Mutational analysis of an antibody Fv designed against a head-to-tail stopper

The target was the head-to-tail stopper from Nocardioides sp. JQ2195, or possibly one domain of it: MRRIVVTHVQVTETTDDYGNTVTVETPVDVPRCLLAPRSSTERTDPHSPAVISGSQLYMPARSTPPAPADYFLIDGKRYDAEGEPGVWPGRGIEVAVKHIP

The starting antibody Fv had these heavy-chain and light-chain sequences: VH: EVQLQESGPSLVKPSQTLSLTCSVTGDSVTDYRWSWIRKFPGNKLEYMGYIYVSGSTYYHPSLKSRISITRDTSKNQYYLQLNSVTTEDTATYYCAREQLDYWGQGTSVTVSS VL: DIVLTQSPATLSVTPGDSVSLSCRASQSVGLDVHWYQQKSHESPRLLIKYTDMLESGIPSRFSGSGSGTDFTLSINSVETEDFGMYFCQQVKTLSSTFGGGTKLEIK

This is the structural model for those sequences.
């Protein structure tokens, strides 16, 4: 499995001079990540809804875990985190992700 | 197959605005990060800035007061504007994708009166 | 800005030689260095990301190493198509910078 560079887009909110909420996005490149499919999505019933397959993103141990509003760009495509990240001190960070079309 | 191609004037007078277009095929400009880089005479490369998925931009601080990067998703193009040019802006300008894994062919721009 | 100093400025070799190109940063950039090749009349071509991540389609005779302030691009057994300019880039800061390049030429 090939290691890739993933962009972690960190999303924060700030307030402008008029009191409006403004979002700020900070892209941070994270090298040496792995992306793997979490499950097979083979359809066995033509009338069942399509199973949305997820992926598992593995990030280096020193990476910043995603905050709830954060998202990822993987091969230029948007992925959102699903659920809480698994943080394994000294070993890595594990994030379930779903591609957003 | 991803391809990028720069287009625009080859000669611009000092104090004018330099406007360049990058035409993209094979990918959507709404995906990835899309950059502008320039190469000065003497082989000095300068990273100028980018536009990415959300439409947010980054500009190198030395250019921040003069640079604008925009896109037109219907034409699958993104653009460079550089205001108040001087002869020191004479360079070959490149557009490039993401971590600079695909580059356009480059377009030579001379700033001269 | 972080200054990248590449040496030598010109390196003259015979095909089959093995060479190393140096890139030194004015302050630590961790592992955040990329390497590019630019041949005459061509655009730059990404060779290596983040010190040692070889790009798809790049021959295995290219490799990268280093950390902190000192980085090396190695070419094992130079081929005729390898002659041209080589640039390093630091990507630790958003205000990314390039080195001045090393020209690899035939002896």
């Amino acid at each position: 499995m090939r290691r890739i560079v993933v962009t972690h887009v960190q999303v924060t909110e700030t307030t402008d001079d008029y009191g409006n909420t403004v979002t700020v996005e900070t892209p941070v490149d994270v090298p040496r990540c792995l992306l793997a499919p979490r499950s097979s999505t083979e359809r066995t019933d033509p009338h069942s809804p399509a199973v949305i397959s997820g992926s598992q993103l593995y990030m280096p141990a020193r990476s910043t875990p995603p905050a709830p509003a954060d998202y990822f760009l993987i091969d230029g495509k948007r992925y959102d985190a699903e659920g809480e990240p698994g943080v394994w001190p000294g070993r890595g960070i594990e994030v379930a992700v779903k591609h957003i079309p | 197959e991803v391809q990028l191609q720069e287009s625009g004037p080859s000669l611009v007078k000092p104090s004018q605005t330099l406007s360049l277009t990058c035409s993209v095929t094979g990918d959507s400009v709404t995906d990835y990060r899309w950059s502008w880089i320039r190469k000065f005479p003497g082989n000095k490369l300068e990273y100028m800035g980018y536009i990415y998925v959300s439409g947010s931009t980054y500009y190198h601080p030395s250019l921040k007061s003069r640079i604008s990067i925009t896109r037109d998703t219907s034409k699958n193009q993104y653009y460079l504007q550089l205001n108040s040019v001087t002869t020191e802006d004479t360079a070959t300008y490149y557009c490039a994708r993401e971590q600079l894994d695909y580059w356009g062919q480059g377009t030579s721009v001379t700033v001269s009166s | 800005d972080i200054v990248l100093t590449q040496s030598p400025a010109t390196l003259s070799v015979t095909p089959g030689d093995s060479v190393s190109l140096s890139c030194r940063a004015s302050q630590s950039v961790g592992l955040d260095v990329h390497w590019y090749q630019q041949k005459s009349h061509e655009s730059p071509r990404l060779l290596i990301k983040y010190t040692d991540m070889l790009e798809s389609g790049i021959p295995s005779r290219f490799s990268g190493s280093g950390s902190g302030t000192d980085f090396t691009l190695s070419i094992n057994s130079v081929e005729t198509e390898d002659f041209g300019m080589y640039f390093c880039q630091q990507v630790k800061t958003l205000s990314s910078t390039f080195g001045g390049g090393t020209k690899l030429e035939i002896k």

The site lay mostly on target strands, including V5, T7, E25, P27, D29, P31, R32 and L73, and extended to the loop holding D75 and G76. Residues were numbered sequentially along each chain, not by an antibody convention. All structures and binding effects were obtained in silico, and none was measured. Each mutant was built on the running best, initially the starting Fv, and compared with it.

Heavy-chain Y32L/S56R was expected to be a much weaker binder and was discarded. Y32, in CDR-H1, had hydrogen bonded to target D75, including its backbone, and lain against D75 and G76, whereas S56, in CDR-H2, only grazed target E25. Leucine has neither ring nor hydroxyl, making the loss of tyrosine a plausible cause. However, the mutant could not be placed reliably on the target, and the arginine may have contributed.

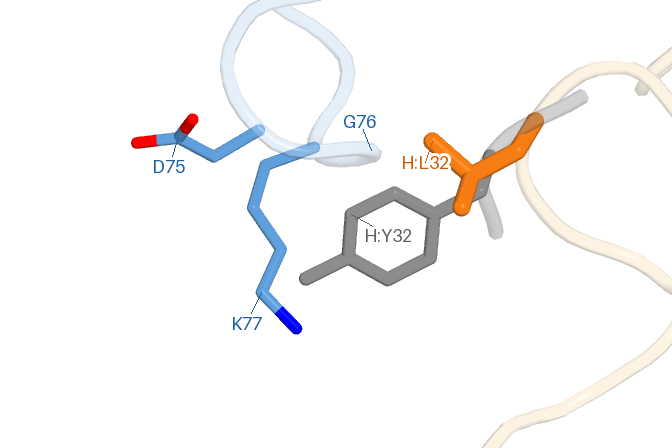
Heavy-chain Y32L beside target D75, G76 and K77, with the old side chain in gray, the new one in orange and target residues in blue. Here and below, any dashes link polar atoms that lie close in one sampled model; the text counts only contacts that most of the models share.

With heavy-chain D31W, computed binding went down. This CDR-H1 aspartate had formed a salt bridge with target K77. Tryptophan removed the charge and added a bulky ring, either of which may have been unfavorable beside the target loop. No dependable model of the complex emerged, and D31 was retained.

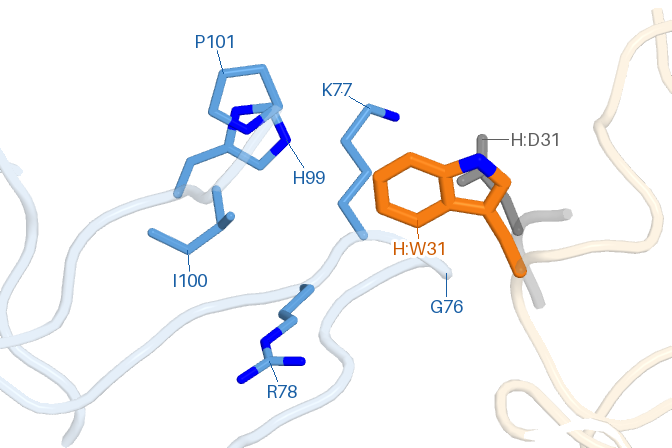
Heavy-chain D31W with nearby target residues, including G76, K77 and R78.

The predicted effect of light-chain Y50P was strongly negative. In CDR-L2, Y50 had rested on target V5 and P31 and made hydrogen bonds to target D29 and, through backbone, to R32. Proline offers little of that surface, cannot donate a hydrogen bond and constrains the loop. Lost contacts and distortion were both possible explanations, since the mutant's binding mode was uncertain. The tyrosine stayed.

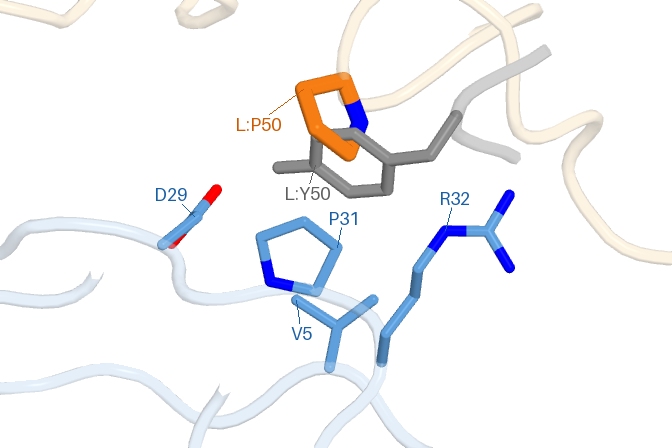
Light-chain Y50P with target V5, D29, P31 and R32.

Heavy-chain Y32E/Y52E ranked far worse and was set aside. Besides removing the Y32 side chain from target D75, it replaced the CDR-H2 ring that had covered target P27 and L73. Glutamates near target D75 and E25 could have been repelled, but the complex was not modelled with confidence, and the two mutations could not be judged separately.

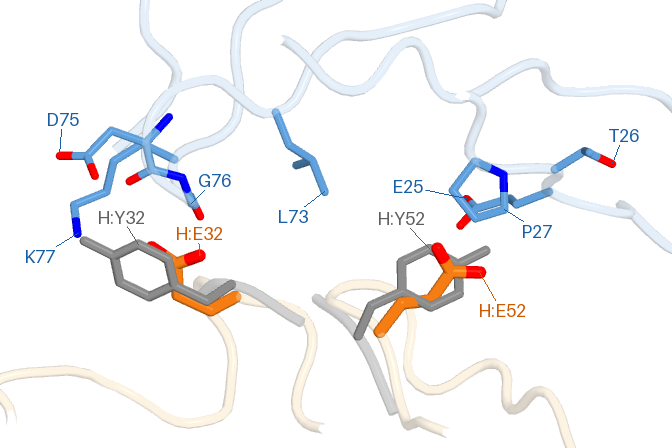
Heavy-chain Y32E/Y52E laid onto the earlier design's pose, with target residues including E25, P27, L73 and D75.

Computed binding went up with light-chain L31E. The CDR-L1 leucine had made only marginal contact with target R32, while glutamate formed a salt bridge with it, joining the one from light-chain D52. This charge pairing apparently outweighed the loss of a hydrogen bond between heavy-chain R33 and target T7 and of packing between light-chain M53 and target R3. The mutant became the running best.

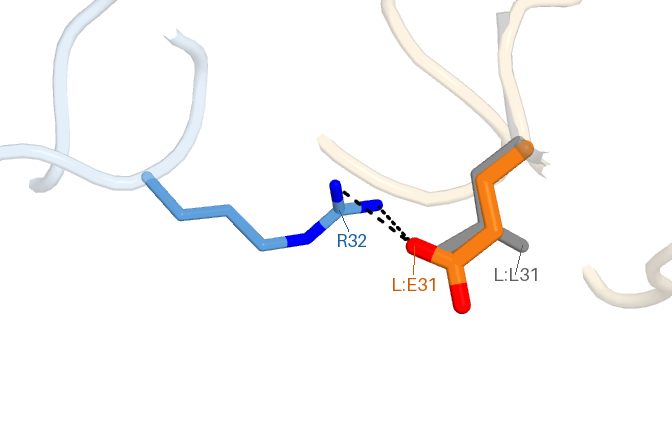
Light-chain L31E next to target R32.

Heavy-chain Y32V combined with light-chain T51S was expected to be a weaker binder. Valine still lay against target G76 but lost the hydrogen bonds and packing with D75. In CDR-L2, T51 had merely brushed target R32, and serine made no lasting contact. Elsewhere, heavy-chain S54 engaged target E25 and light-chain M53 regained target R3, while heavy-chain V53 left target L73. The loss at D75 seemed the likeliest cause, though it was not isolated. Neither mutation was kept.

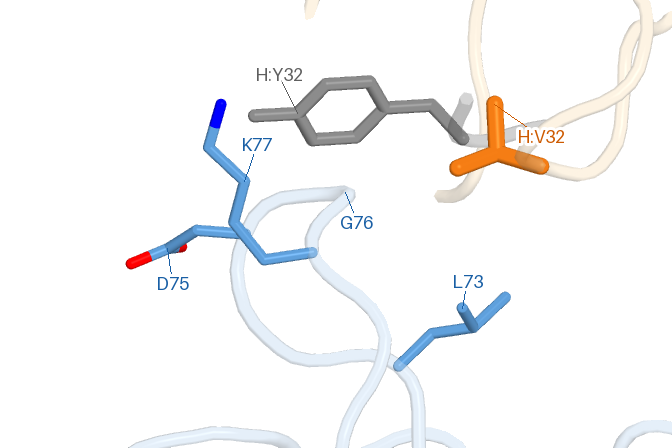
Heavy-chain Y32V with target L73, D75, G76 and K77.

For light-chain K49F, computed binding fell sharply. This framework lysine, just before CDR-L2, touched target V5 only lightly in the running best, and the mutant gave no trustworthy pose, so the contacts did not explain the drop. A rigid ring may have crowded the neighboring light-chain Y50. K49 was left in place.

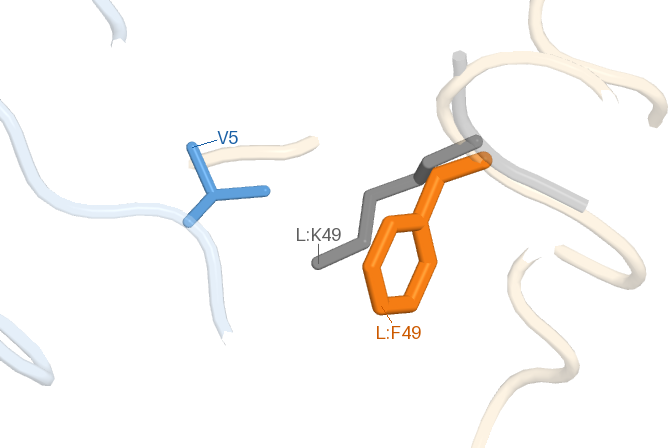
Light-chain K49F next to target V5.

Light-chain T51W ranked about level with the running best and was not adopted. Like threonine, tryptophan only skimmed target R32. The position seemed to lie at the margin of the interface, where extra bulk was tolerated but found nothing to grip.

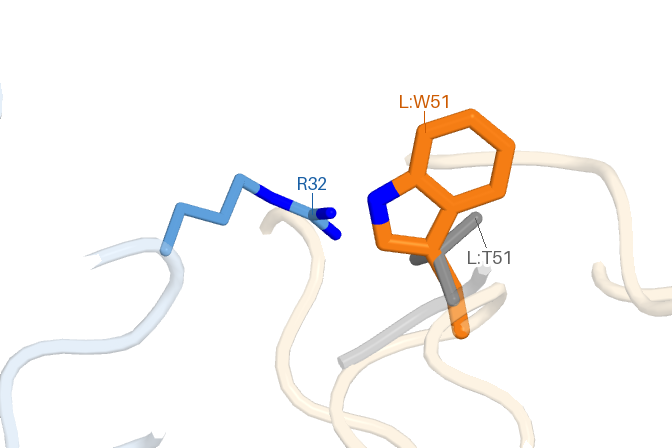
Light-chain T51W next to target R32.

Heavy-chain R33Y together with light-chain E55F had a large negative predicted effect. R33, in CDR-H1, had formed a salt bridge with target D29, which neutral tyrosine could not replace. E55, in CDR-L2, had no persistent target contact. This suggested that the arginine mattered, although an indirect effect of the phenylalanine remained possible and the mutant's placement was unresolved. Both original residues were retained.

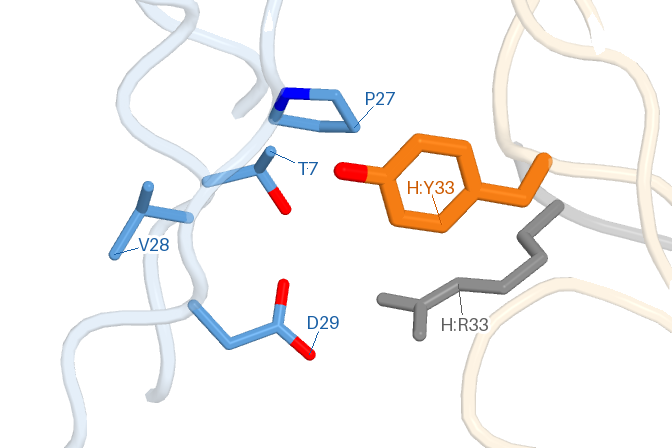
Heavy-chain R33Y with target T7, P27, V28 and D29.

Heavy-chain Y52D/V53L left computed binding essentially unchanged. Aspartate gave up the tyrosine's packing on target P27 and only grazed P27 and E25, while leucine kept the valine's contact with target L73 and also reached target Y71. A loss and a gain in CDR-H2 may have cancelled, or the tyrosine may have contributed little to begin with. The pair was not carried forward.

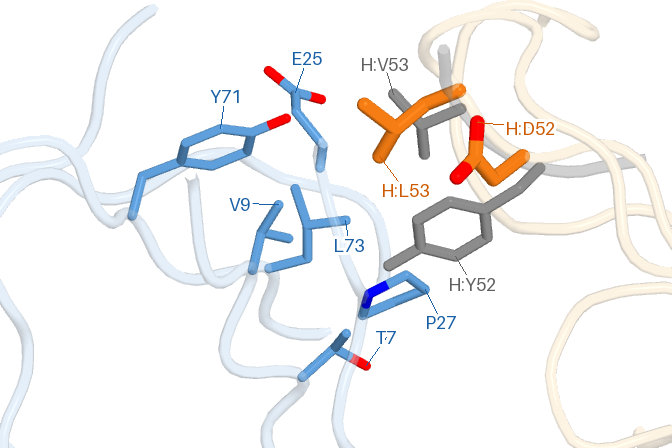
Heavy-chain Y52D/V53L with target T7, V9, E25, P27, Y71 and L73.

The predicted effect of heavy-chain D31E was neutral, and aspartate was kept. In the running best, D31 no longer paired with target K77 and scarcely reached target G76. The longer glutamate settled against G76 without apparent benefit. The K77 salt bridge therefore seemed dispensable, which pointed to bulk as a possible reason for the earlier tryptophan result.

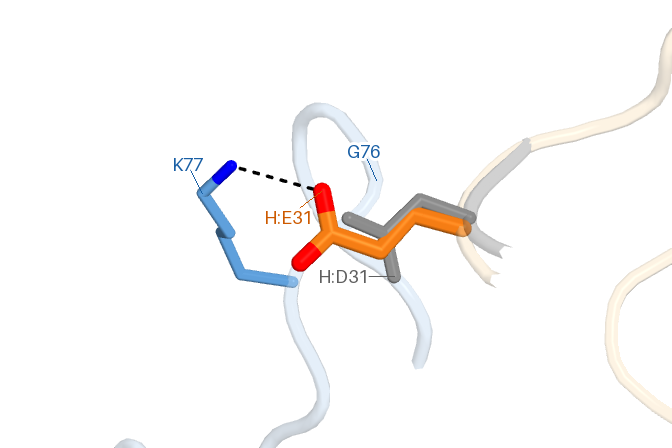
Heavy-chain D31E with target G76 and K77.

Heavy-chain Y52F was expected to be a much stronger binder and became the running best. Tyrosine had by then been packing only on target P27, whereas phenylalanine contacted target T7, V9, P27 and L73. The residues differ by just a hydroxyl, which is costly to bury without a hydrogen-bond partner. Removing it probably let the ring settle into this largely nonpolar patch.

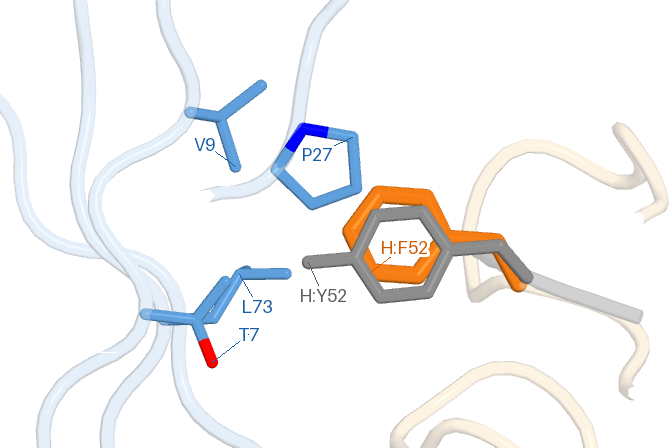
Heavy-chain Y52F with target T7, V9, P27 and L73.

With heavy-chain F52L, computed binding went down, so phenylalanine stayed. Leucine held on to target P27 but lost T7, V9 and L73. Heavy-chain D31 exchanged its packing on target G76 for the K77 salt bridge, heavy-chain Y32 gained a backbone hydrogen bond to G76, and heavy-chain Y50 met target P27, yet these shifts did not compensate. The patch appeared to favor a broad, flat ring over a smaller aliphatic group.

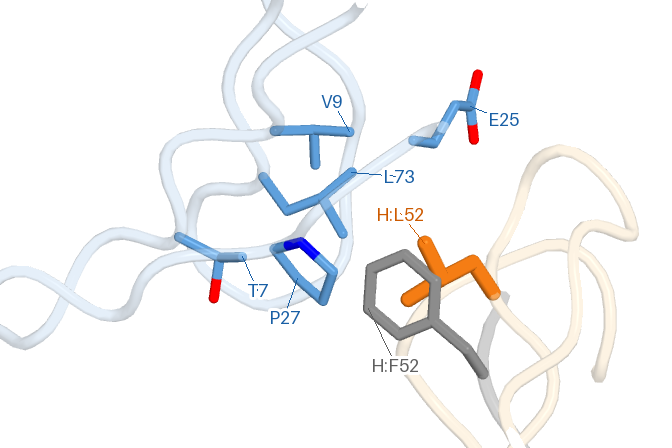
Heavy-chain F52L with target T7, V9, E25, P27 and L73.

Heavy-chain Y50N ranked about the same and was not taken further. This CDR-H2 tyrosine had only glanced off target P27, and asparagine made no stable contact. Heavy-chain F52 lost its packing on target T7, V9 and L73, while light-chain L54 gained a backbone hydrogen bond to target R2. The contacts did not readily explain why that loss cost so little, a reason for caution about the packing explanation for F52.

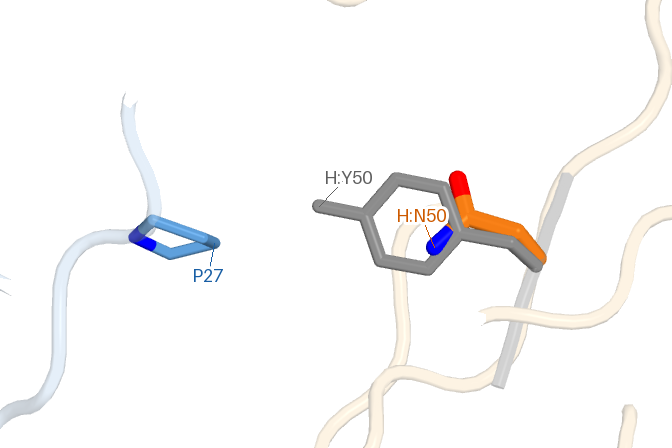
Heavy-chain Y50N next to target P27.

The predicted effect of heavy-chain S54N/Q99M was positive, and both mutations were kept. In CDR-H2, serine had been at the edge of target E25, and the longer asparagine hydrogen bonded to it. In CDR-H3, glutamine had loosely approached target V5, T7 and D29, whereas flexible, nonpolar methionine packed against V5 and D29. Light-chain L54 also gained a backbone hydrogen bond to target R2. Either mutation, or both, could have produced the gain.

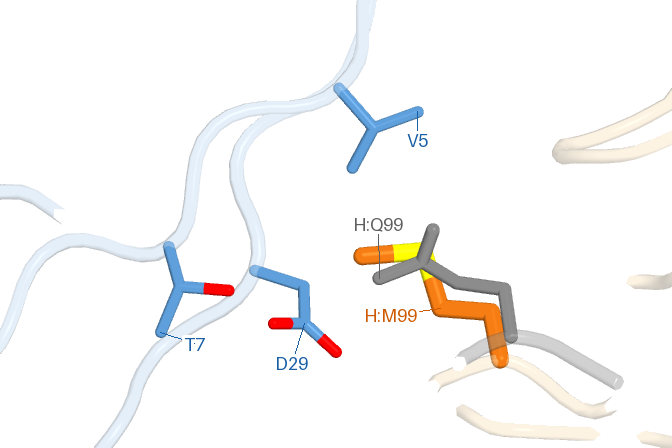
Heavy-chain Q99M with target V5, T7 and D29.

The best design overall carried light-chain L31E and heavy-chain Y52F/S54N/Q99M. It ranked far better than the starting Fv, and its interface was modelled with confidence. Its sequences were: VH: EVQLQESGPSLVKPSQTLSLTCSVTGDSVTDYRWSWIRKFPGNKLEYMGYIFVNGSTYYHPSLKSRISITRDTSKNQYYLQLNSVTTEDTATYYCAREMLDYWGQGTSVTVSS VL: DIVLTQSPATLSVTPGDSVSLSCRASQSVGEDVHWYQQKSHESPRLLIKYTDMLESGIPSRFSGSGSGTDFTLSINSVETEDFGMYFCQQVKTLSSTFGGGTKLEIK

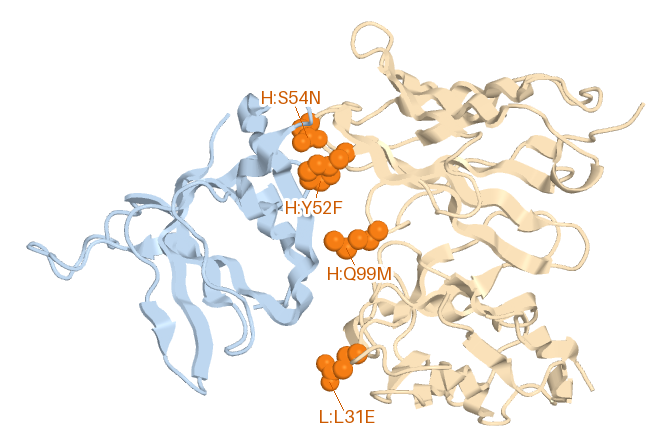
The final complex, with the target in pale blue, the Fv in pale orange and the side chains that differ from the start as orange spheres.

Taken together, the predictions favored phenylalanine at heavy-chain 52 over target V9, P27 and L73, and glutamate at light-chain 31, which in the final model paired with target R32 and R62. Light-chain Y50, with light-chain K49 and M53, covered the area around target V5, and light-chain D52 also bridged to R32. On evidence from double mutants only, the acidic target residues appeared to suit a hydrogen-bonding tyrosine at heavy-chain 32 for D75 and an arginine at heavy-chain 33 for D29. Heavy-chain N54 at target E25 and M99 at target V5 were favored as a pair. The predictions disfavored replacing heavy-chain Y32 or R33 in the combinations tried, as well as leucine in place of heavy-chain F52, tryptophan at heavy-chain 31, phenylalanine at light-chain 49 and proline at light-chain 50. Changes at the peripheral heavy-chain 50 and light-chain 51 offered no computed gain.